A phenylalanine on a loop of the bacterial large ribosomal subunit protein uL5 is the most distinctive residue of the site examined here. The binder is a nanobody, and each chain is numbered sequentially as shown. All structures are models of target and binder together, and every outcome is a prediction rather than a measurement.

Target sequence: MKSLLEKINKDLRPTLQKELGVKNIHSLPSVAKTVINVGIRSDVGDKKVIENIIQDLKAIAGQSPVKTLAKKSVSAFKVREGQVVGLMVTLRGRRMYDFLDKLMNVTLARVRDFRGLEEKGFDSSGNYSIGLKDQTAFPEISSDQMKTPFGLQVTIVMRAENKDHAKKFLKLIGLPLKK

Starting nanobody: QVQLVESGGGSVQAGGSLRLSCAASGNTFSILNMGWFRQAPGKEREGVAALNVGSGSTYYADSVKGRFTVSLDNAKNTVYLQMNSLKPEDTALYYCAALTFELDRDGRTADARIYWGQGTQVTVSA

Computed backbone of the complex, before any changes:
């Protein structure tokens, strides 16, 4: 079976070059990296919950996450400067494309009532962010009882000359946008 | 990027009730917490009530505990503040706020950020 990266390089790049009218192959858009971010509510201080989330995220991403820290205190939300507020994984290369293939073709189809991704997920540079309310849409996650649900944000960071090129690339590789 | 739109403010007699609404739009999947803050003339902005979107845990300022209830409509990304037994000292401009996580461009760190609504005026007359 051809990987997403192989499909891009062999089948999709010629189509994309024609569609964009780009003469220089170095001007074709590509995915620079993909970042998976998970918010952690660490005010309860439950290290077991954080470790369980780390295990799930490691299974989903194929590599261990790093902890992220709050830069500013916000007392009304019980967040202190320096407190762990999240977990993050940065994916590159073949592992990244394998993850994206799974996300677009398996995970999103498992999301309850999925009707397509919203256009508002694009930023001004053409990067795309996808929110998932919990981890159970991923096939790696067993239905073991008692796991704490956690939300994931997946950000696809694009290398492209402009936003329109980035959008066309993501649509071409299978990003399921709402009509 | 998250946008917050408040509604439901107004004037009411002491002892009355009001319900404030705050609808979130944009990248709402990044929201960890939502809450209400208020600022009376000549005073600093203070936290009133907040909740964690995932767990549903709530927090209240002592001055409003037992009178105000914060809640979330799980389908609409909308947080509410039910204000009962209102007192003149509750008069203030009420703001909705969202605590979010935004990834830096290097992907090495993520920052917690706070987004604010425009505010809605609540006036409680004696």
């Amino acid at each position: 079976m051809k990987s997403l990266l192989e499909k891009i390089n062999k089948d999709l790049r010629p189509t994309l070059q024609k569609e964009l009218g780009v003469k220089n192959i170095h001007s074709l858009p590509s995915v620079a990296k993909t970042v998976i971010n998970v918010g952690i509510r660490s005010d309860v201080g439950d290290k077991k919950v954080i470790e369980n989330i780390i295990q799930d995220l490691k299974a989903i991403a194929g590599q261990s996450p790093v902890k992220t820290l709050a830069k500013k205190s916000v007392s009304a939300f019980k967040v202190r400067e320096g407190q762990v507020v999240g977990l993050m994984v940065t994916l590159r290369g073949r592992r990244m494309y394998d993850f994206l293939d799974k996300l677009m073709n398996v995970t999103l189809a498992r999301v309850r009532d999925f009707r397509g991704l919203e256009e508002k997920g694009f930023d001004s540079s053409g990067n795309y962010s996808i929110g998932l309310k919990d981890q159970t849409a991923f096939p790696e996650i067993s239905s073991d009882q008692m796991k704490t649900p956690f939300g994931l944000q997946v950000t696809i960071v694009m290398r492209a000359e402009n936003k329109d090129h980035a959008k066309k690339f993501l649509k071409l590789i299978g990003l399921p946008l709402k009509k | 990027q998250v946008q917050l739109v408040e509604s439901g403010g107004g004037s009411v007699q002491a002892g009355g009730s009001l319900r404030l609404s705050c609808a979130a739009s944009g990248n709402t999947f990044s929201i960890l917490n939502m809450g209400w803050f208020r600022q009376a003339p000549g005073k600093e902005r203070e936290g009133v009530a907040a909740l964690n979107v995932g767990s549903g845990s709530t927090y209240y300022a002592d001055s409003v505990k037992g009178r105000f209830t914060v809640s979330l409509d799980n389908a609409k990304n909308t947080v509410y503040l039910q204000m009962n037994s209102l007192k003149p000292e509750d008069t203030a401009l009420y703001y909705c706020a969202a605590l979010t996580f935004e990834l830096d461009r290097d992907g090495r760190t993520a920052d917690a950020r706070i987004y604010w609504g425009q505010g809605t005026q609540v006036t409680v007359s004696a």

At the start, binder Asn33, Phe37, Ala50, Ala97, Leu99 and Ile114 surround that ring, target Phe77. CDR2 rests against target Arg41, while CDR3 crosses the strands bearing target Val35, Thr68, Val85 and Met88. Each mutant is compared with the reference, the best design so far.

## Mutant 1

Glutamine in place of Asn52 leaves computed binding essentially unchanged. Asparagine at this CDR2 position lies against target Arg41, whereas the longer amide hydrogen-bonds to the backbone of target Gly39, apparently an even trade.

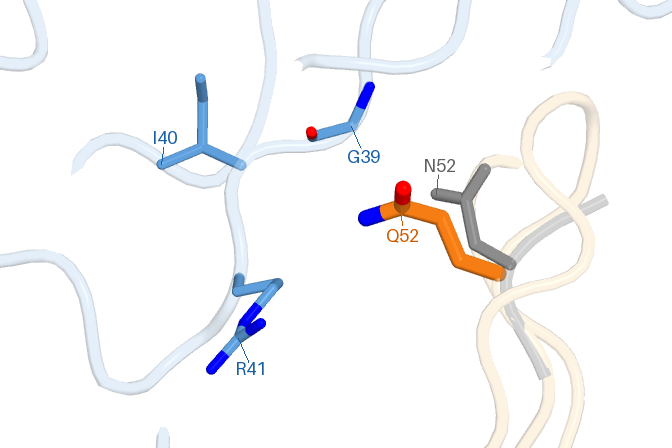
Glutamine in place of Asn52 near target Gly39 and Arg41, with the old side chain gray, the new one orange and target residues blue. These views use one predicted model apiece and draw its polar contacts as dashes; the text follows the consensus of the predictions, so the two can differ.

## Mutant 2

Glutamate in place of Met34, with serine in place of Thr109, is predicted to be tolerated. Position 34 in CDR1 only grazes target Phe77, and position 109 in CDR3 trades a faint contact with target Met88 for others with Thr68 and Lys71. The pose shifts, but both positions remain peripheral.

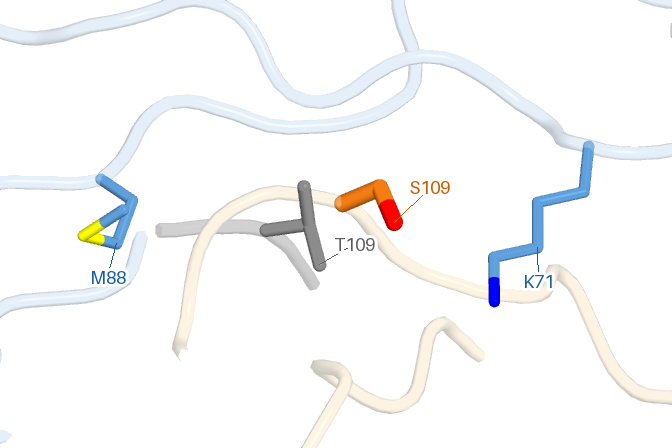
Serine in place of Thr109, with target Lys71 and Met88.

## Mutant 3

With valine in place of Ala97 and leucine in place of Ala110, the mutant underperforms in silico. In the reference, these small CDR3 residues sit against target Phe77 and Thr68, respectively. The mutant has no reliable pose, and crowding at either position is a possible cause.

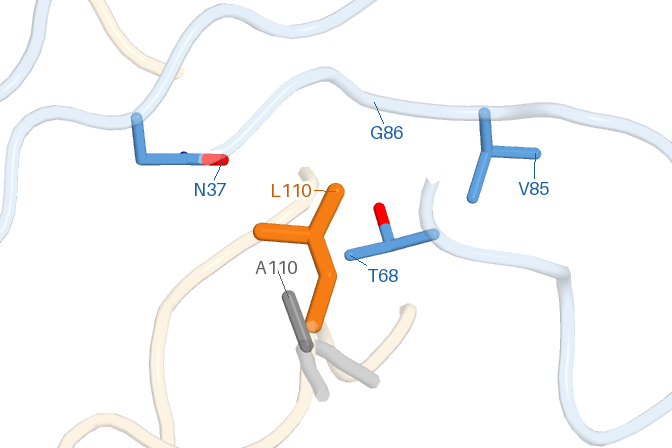
Leucine in place of Ala110, with target Asn37, Thr68 and Val85.

## Mutant 4

Isoleucine in place of Phe29 makes no appreciable difference to predicted binding. The phenylalanine has no consistent partner, while isoleucine brings CDR1 against target Gly131 and Gln153. An added contact evidently need not bring a gain.

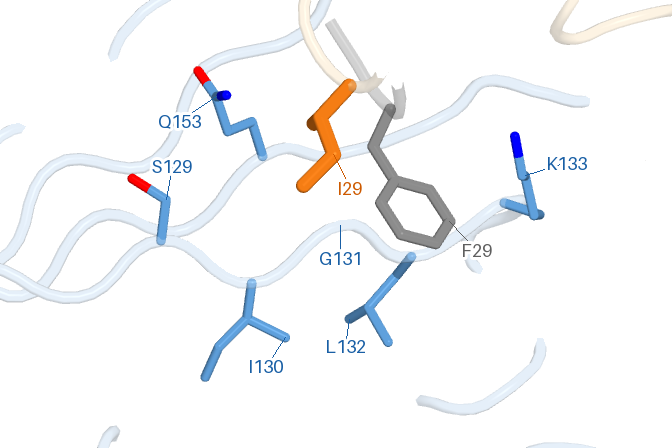
Isoleucine in place of Phe29, with target Gly131 and Gln153.

## Mutant 5

Proline in place of Leu99 is predicted to be damaging. Leucine presses on target Phe77, and with proline the complex cannot be modelled with confidence. Proline probably shortens that hydrophobic reach and may also distort the base of CDR3.

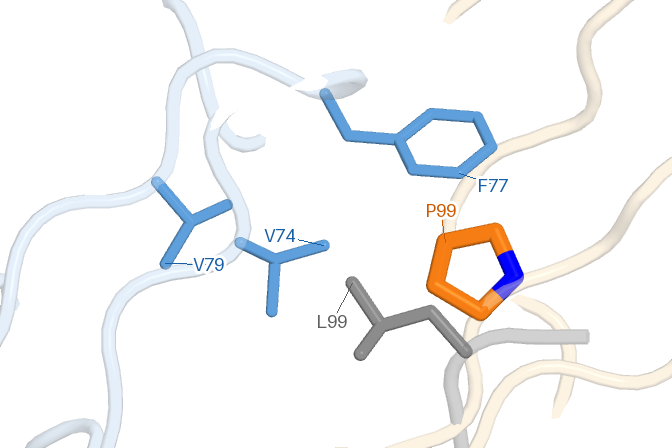
Proline in place of Leu99, with target Val74, Phe77 and Val79.

## Mutant 6

With leucine in place of Phe101, the modelled interface improves greatly, and this mutant becomes the reference. Phenylalanine rests on target Val85, whereas leucine also reaches target Asn37 and Thr68. The smaller, branched side chain seems to fit these strands better while remaining hydrophobic.

The pose shifts as well. Binder Phe29 meets target Gln153, binder Ser55 meets target Arg41, and binder Asn52 hydrogen-bonds to target Ser42, although binder Ala97 and Ile114 leave target Phe77.

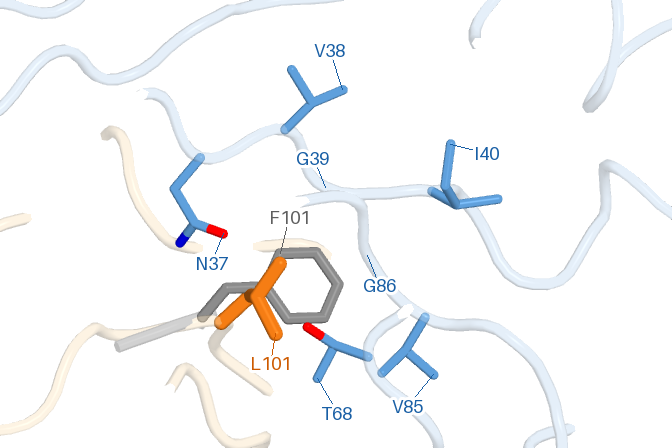
Leucine in place of Phe101, with target Asn37, Thr68 and Val85.

## Mutant 7

Proline in place of Phe29, with lysine in place of Arg108, sends computed binding sharply down. In this reference, Phe29 covers a target patch including Gly131, Leu132, Leu152 and Gln153, while Arg108 only brushes target Lys33 and Met88. No dependable pose emerges. The proline is the likelier cause, although it is not tested alone.

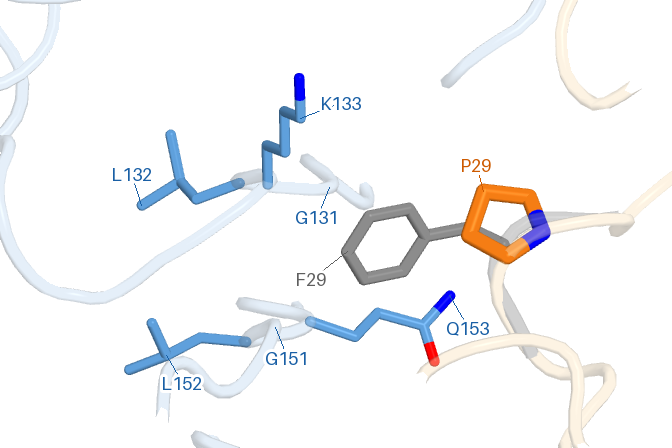
Proline in place of Phe29, overlaid on the reference pose, with target Gly131, Leu152 and Gln153.

## Mutant 8

Phenylalanine in place of Leu32 and glutamine in place of Leu101 together underperform by a wide margin in silico. Position 32 keeps target Gly39 and adds Val85. Glutamine hydrogen-bonds to target Asn37 and Thr68 but gives up Val85. The pose moves, undoing the CDR1 and CDR2 gains of mutant 6. Polar bonds may be a poor substitute for leucine's packing, or the new ring may interfere.

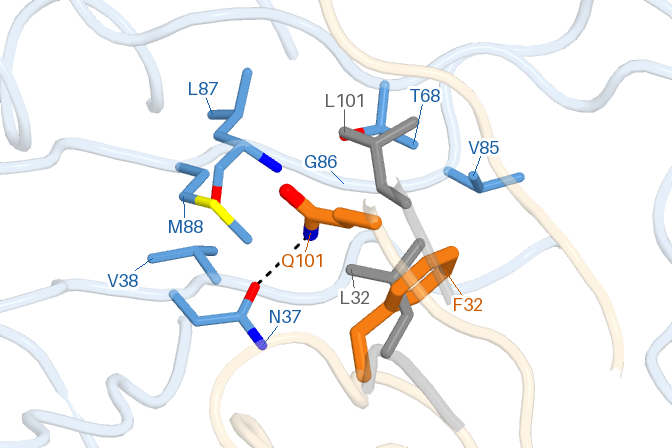
Glutamine in place of Leu101 and phenylalanine in place of Leu32, with target Asn37, Thr68 and Val85.

## Mutant 9

The modelled interface deteriorates with glycine in place of Asn33. Asparagine lines the cradle around target Phe77, which glycine hardly reaches. Binder Phe29, Ser55 and Leu103 also lose contacts, suggesting that this side chain helps seat the whole nanobody.

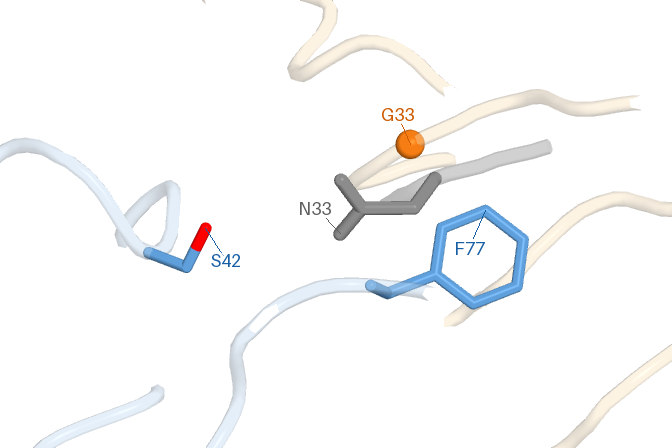
Glycine in place of Asn33, with target Ser42 and Phe77.

## Mutant 10

Glutamine in place of Asn27, with tyrosine in place of Asp106, is predicted to be severely damaging. Position 27 loses a marginal contact with target Gln153. Aspartate makes a backbone hydrogen bond to target Lys33, but tyrosine only skims target Lys33 and Val157 in a shifted pose. The bulky ring may unsettle this stretch of CDR3.

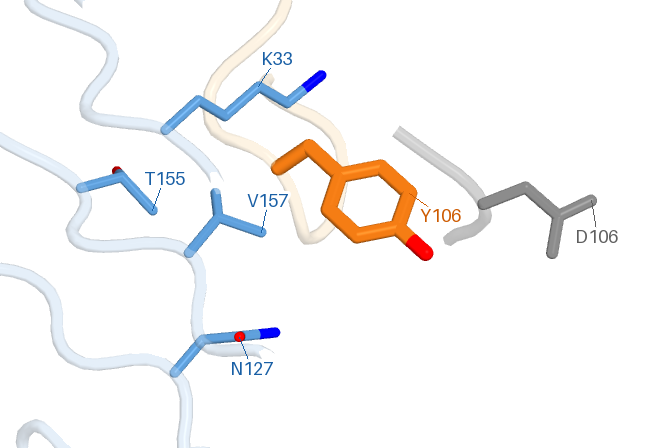
Tyrosine in place of Asp106, with target Lys33, Asn127 and Val157.

## Mutant 11

Computed binding goes down with aspartate in place of Asn52 and tyrosine in place of Asp106. Aspartate still hydrogen-bonds to target Ser42 but no longer lies against target Arg41 and Asp43, perhaps repelled by the latter. Binder Ser57 also loses its bond to target Asp43. Tyrosine retains the backbone bond to target Lys33 here, so losing that bond cannot explain both tyrosine mutants.

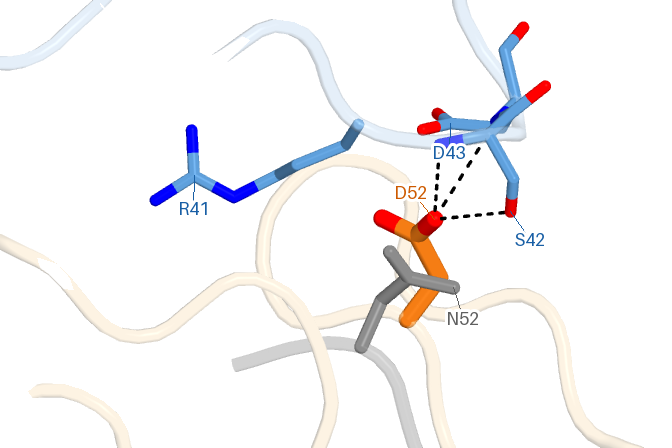
Aspartate in place of Asn52, with target Arg41, Ser42 and Asp43.

## Mutant 12

With arginine in place of Asn52 and valine in place of Tyr59, the modelled interface deteriorates markedly. Arginine loses the hydrogen bond to target Ser42 and puts a positive charge beside target Arg41. Valine lacks the tyrosine's contact with target Lys78, and the pose shifts. Repulsion and lost packing may both contribute.

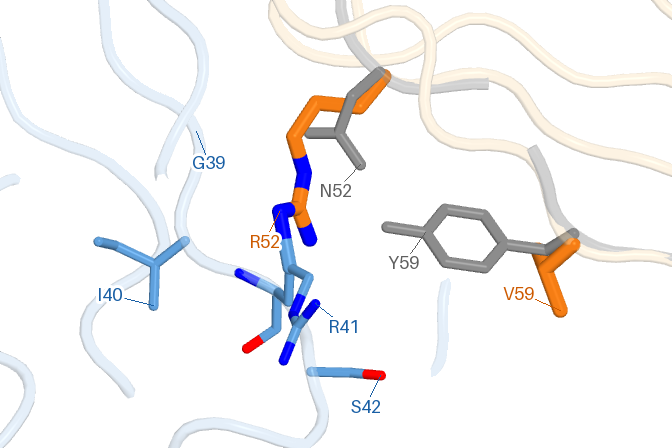
Arginine in place of Asn52 and valine in place of Tyr59, with target Gly39, Arg41 and Ser42.

## Mutant 13

Leucine in place of Met34 underperforms in silico. Either residue makes only glancing contact with target Phe77, so the direct contacts offer no explanation. The effect may be indirect, since binder Asn52, Ser55 and Leu101 lose contacts with target Ser42, Arg41 and Asn37, respectively.

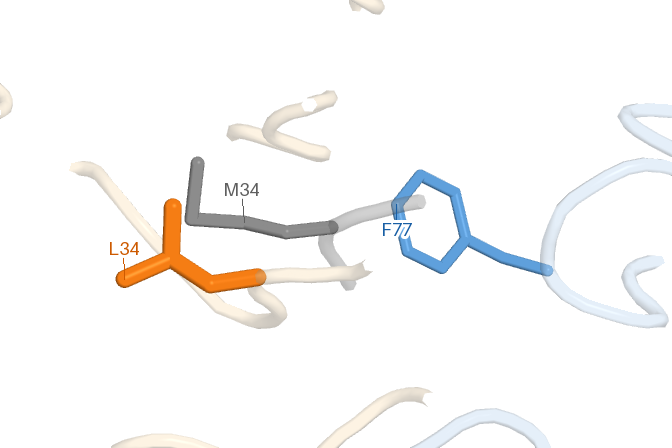
Leucine in place of Met34, with target Phe77.

## Mutant 14

Asparagine in place of Asp106, with leucine in place of Ala112, is predicted to be advantageous, and the pair joins Leu101 in the new reference. Asparagine keeps the backbone bond to target Lys33. Leucine settles on target Val85, which alanine scarcely reaches. Binder Phe29 and Ile31 gain backbone hydrogen bonds to target Arg41, while binder Leu101 leaves target Asn37. Fuller hydrophobic cover of the valine is a plausible reason, but neither replacement is tested alone.

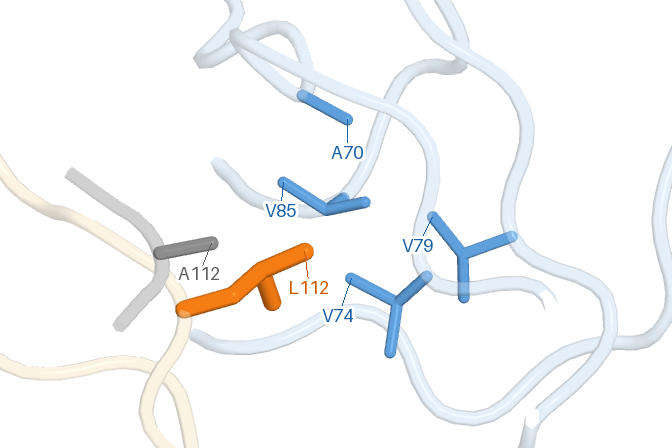
Leucine in place of Ala112, with target Val74, Val79 and Val85.

## Mutant 15

On the new reference, leucine in place of Met34 is predicted to be tolerated. Its contact with target Phe77 remains marginal, and the other contacts hold. Comparison with mutant 13 suggests that the cost depends on the surrounding design.

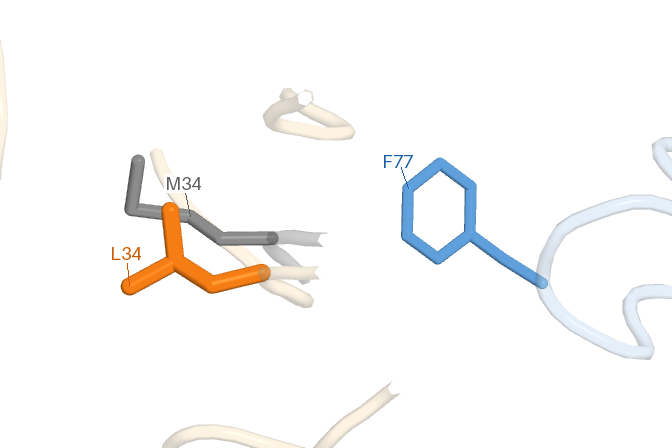
Leucine in place of Met34, beside target Phe77.

## Mutant 16

Arginine in place of Ser57, with isoleucine in place of Leu99, lowers computed binding. Arginine turns a hydrogen bond with target Asp43 into a salt bridge, and isoleucine adds target Val74 while keeping Phe77. These seemingly favorable changes do not explain the decline, although binder Leu103 does lose target Met88.

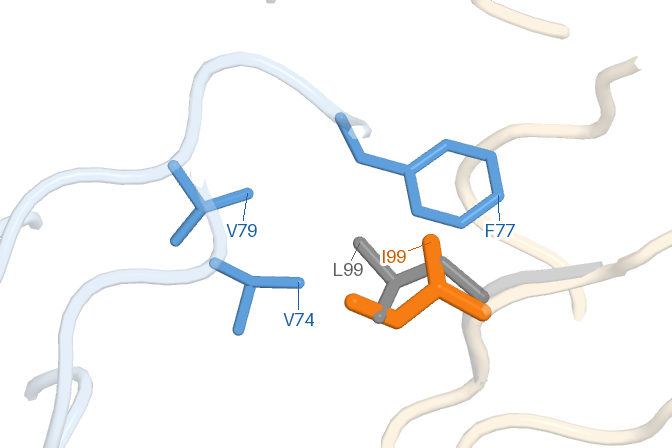
Isoleucine in place of Leu99, with target Val74, Phe77 and Val79.

## Mutant 17

With serine in place of Leu101 and tyrosine in place of Ala110, computed binding falls steeply. Serine exchanges packing on target Gly39 and Val85 for a hydrogen bond to target Asn37. Tyrosine presses on target Asn37 and Thr68, which alanine only grazes, and binder Leu103 loses target Asn37 and Met88. Lost hydrophobic contact and crowding are both plausible causes.

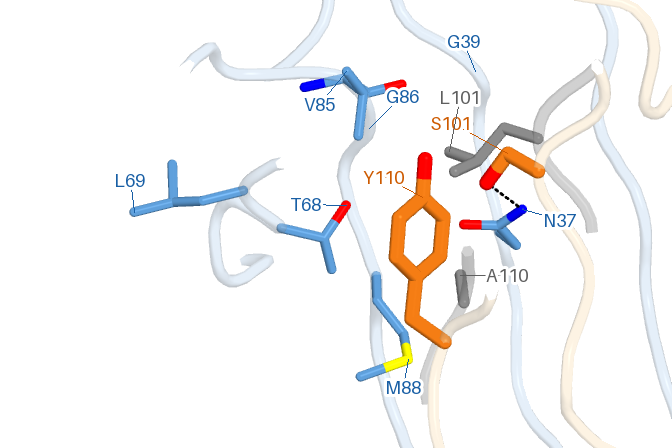
Tyrosine in place of Ala110 and serine in place of Leu101, with target Asn37, Thr68 and Val85.

## The resulting design

Mutant 14, carrying Leu101, Asn106 and Leu112, is the best design overall. It far outperforms the start in silico, and its interface is modelled with confidence.

Final nanobody: QVQLVESGGGSVQAGGSLRLSCAASGNTFSILNMGWFRQAPGKEREGVAALNVGSGSTYYADSVKGRFTVSLDNAKNTVYLQMNSLKPEDTALYYCAALTLELDRNGRTADLRIYWGQGTQVTVSA

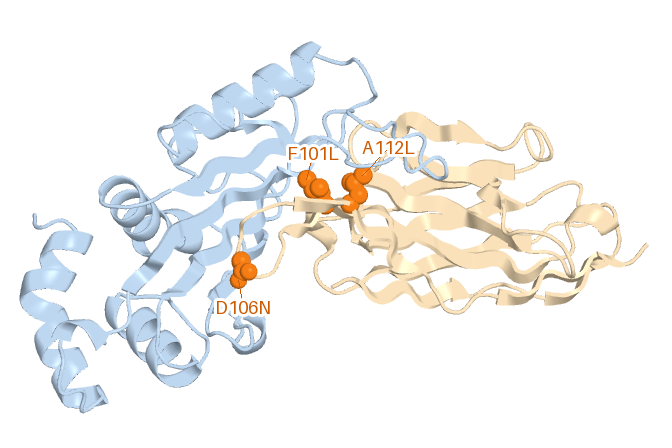
The final complex, with the target pale blue, the binder pale orange and side chains that differ from the start as orange spheres.

## What the target wants

The predictions favor aliphatic cover of the target's strands. Binder Leu101 and Leu112 pack on target Val85, and binder Leu103 on target Val35 and Met88. Leucine at 101 has the strongest support, as the only single replacement that raises computed binding. Target Phe77 is best served by the existing cradle of binder Asn33, Phe37, Ala50, Ala97 and Leu99, where glycine at 33 and proline at 99 are each predicted to be damaging.

The target loop from Arg41 to Asp43 appears to suit small, neutral hydrogen-bonding partners such as binder Asn52, Ser55 and Ser57. Target Lys33 is held by backbone bonds at binder positions 106 and 107, and target Lys71 pairs with binder Asp111.

The predictions also argue against polar residues at binder position 101, charges at 52, proline at 29 and bulk at 106 or 110, although this evidence comes from paired replacements. Extra hydrogen bonds or salt bridges do not by themselves ensure better predicted binding.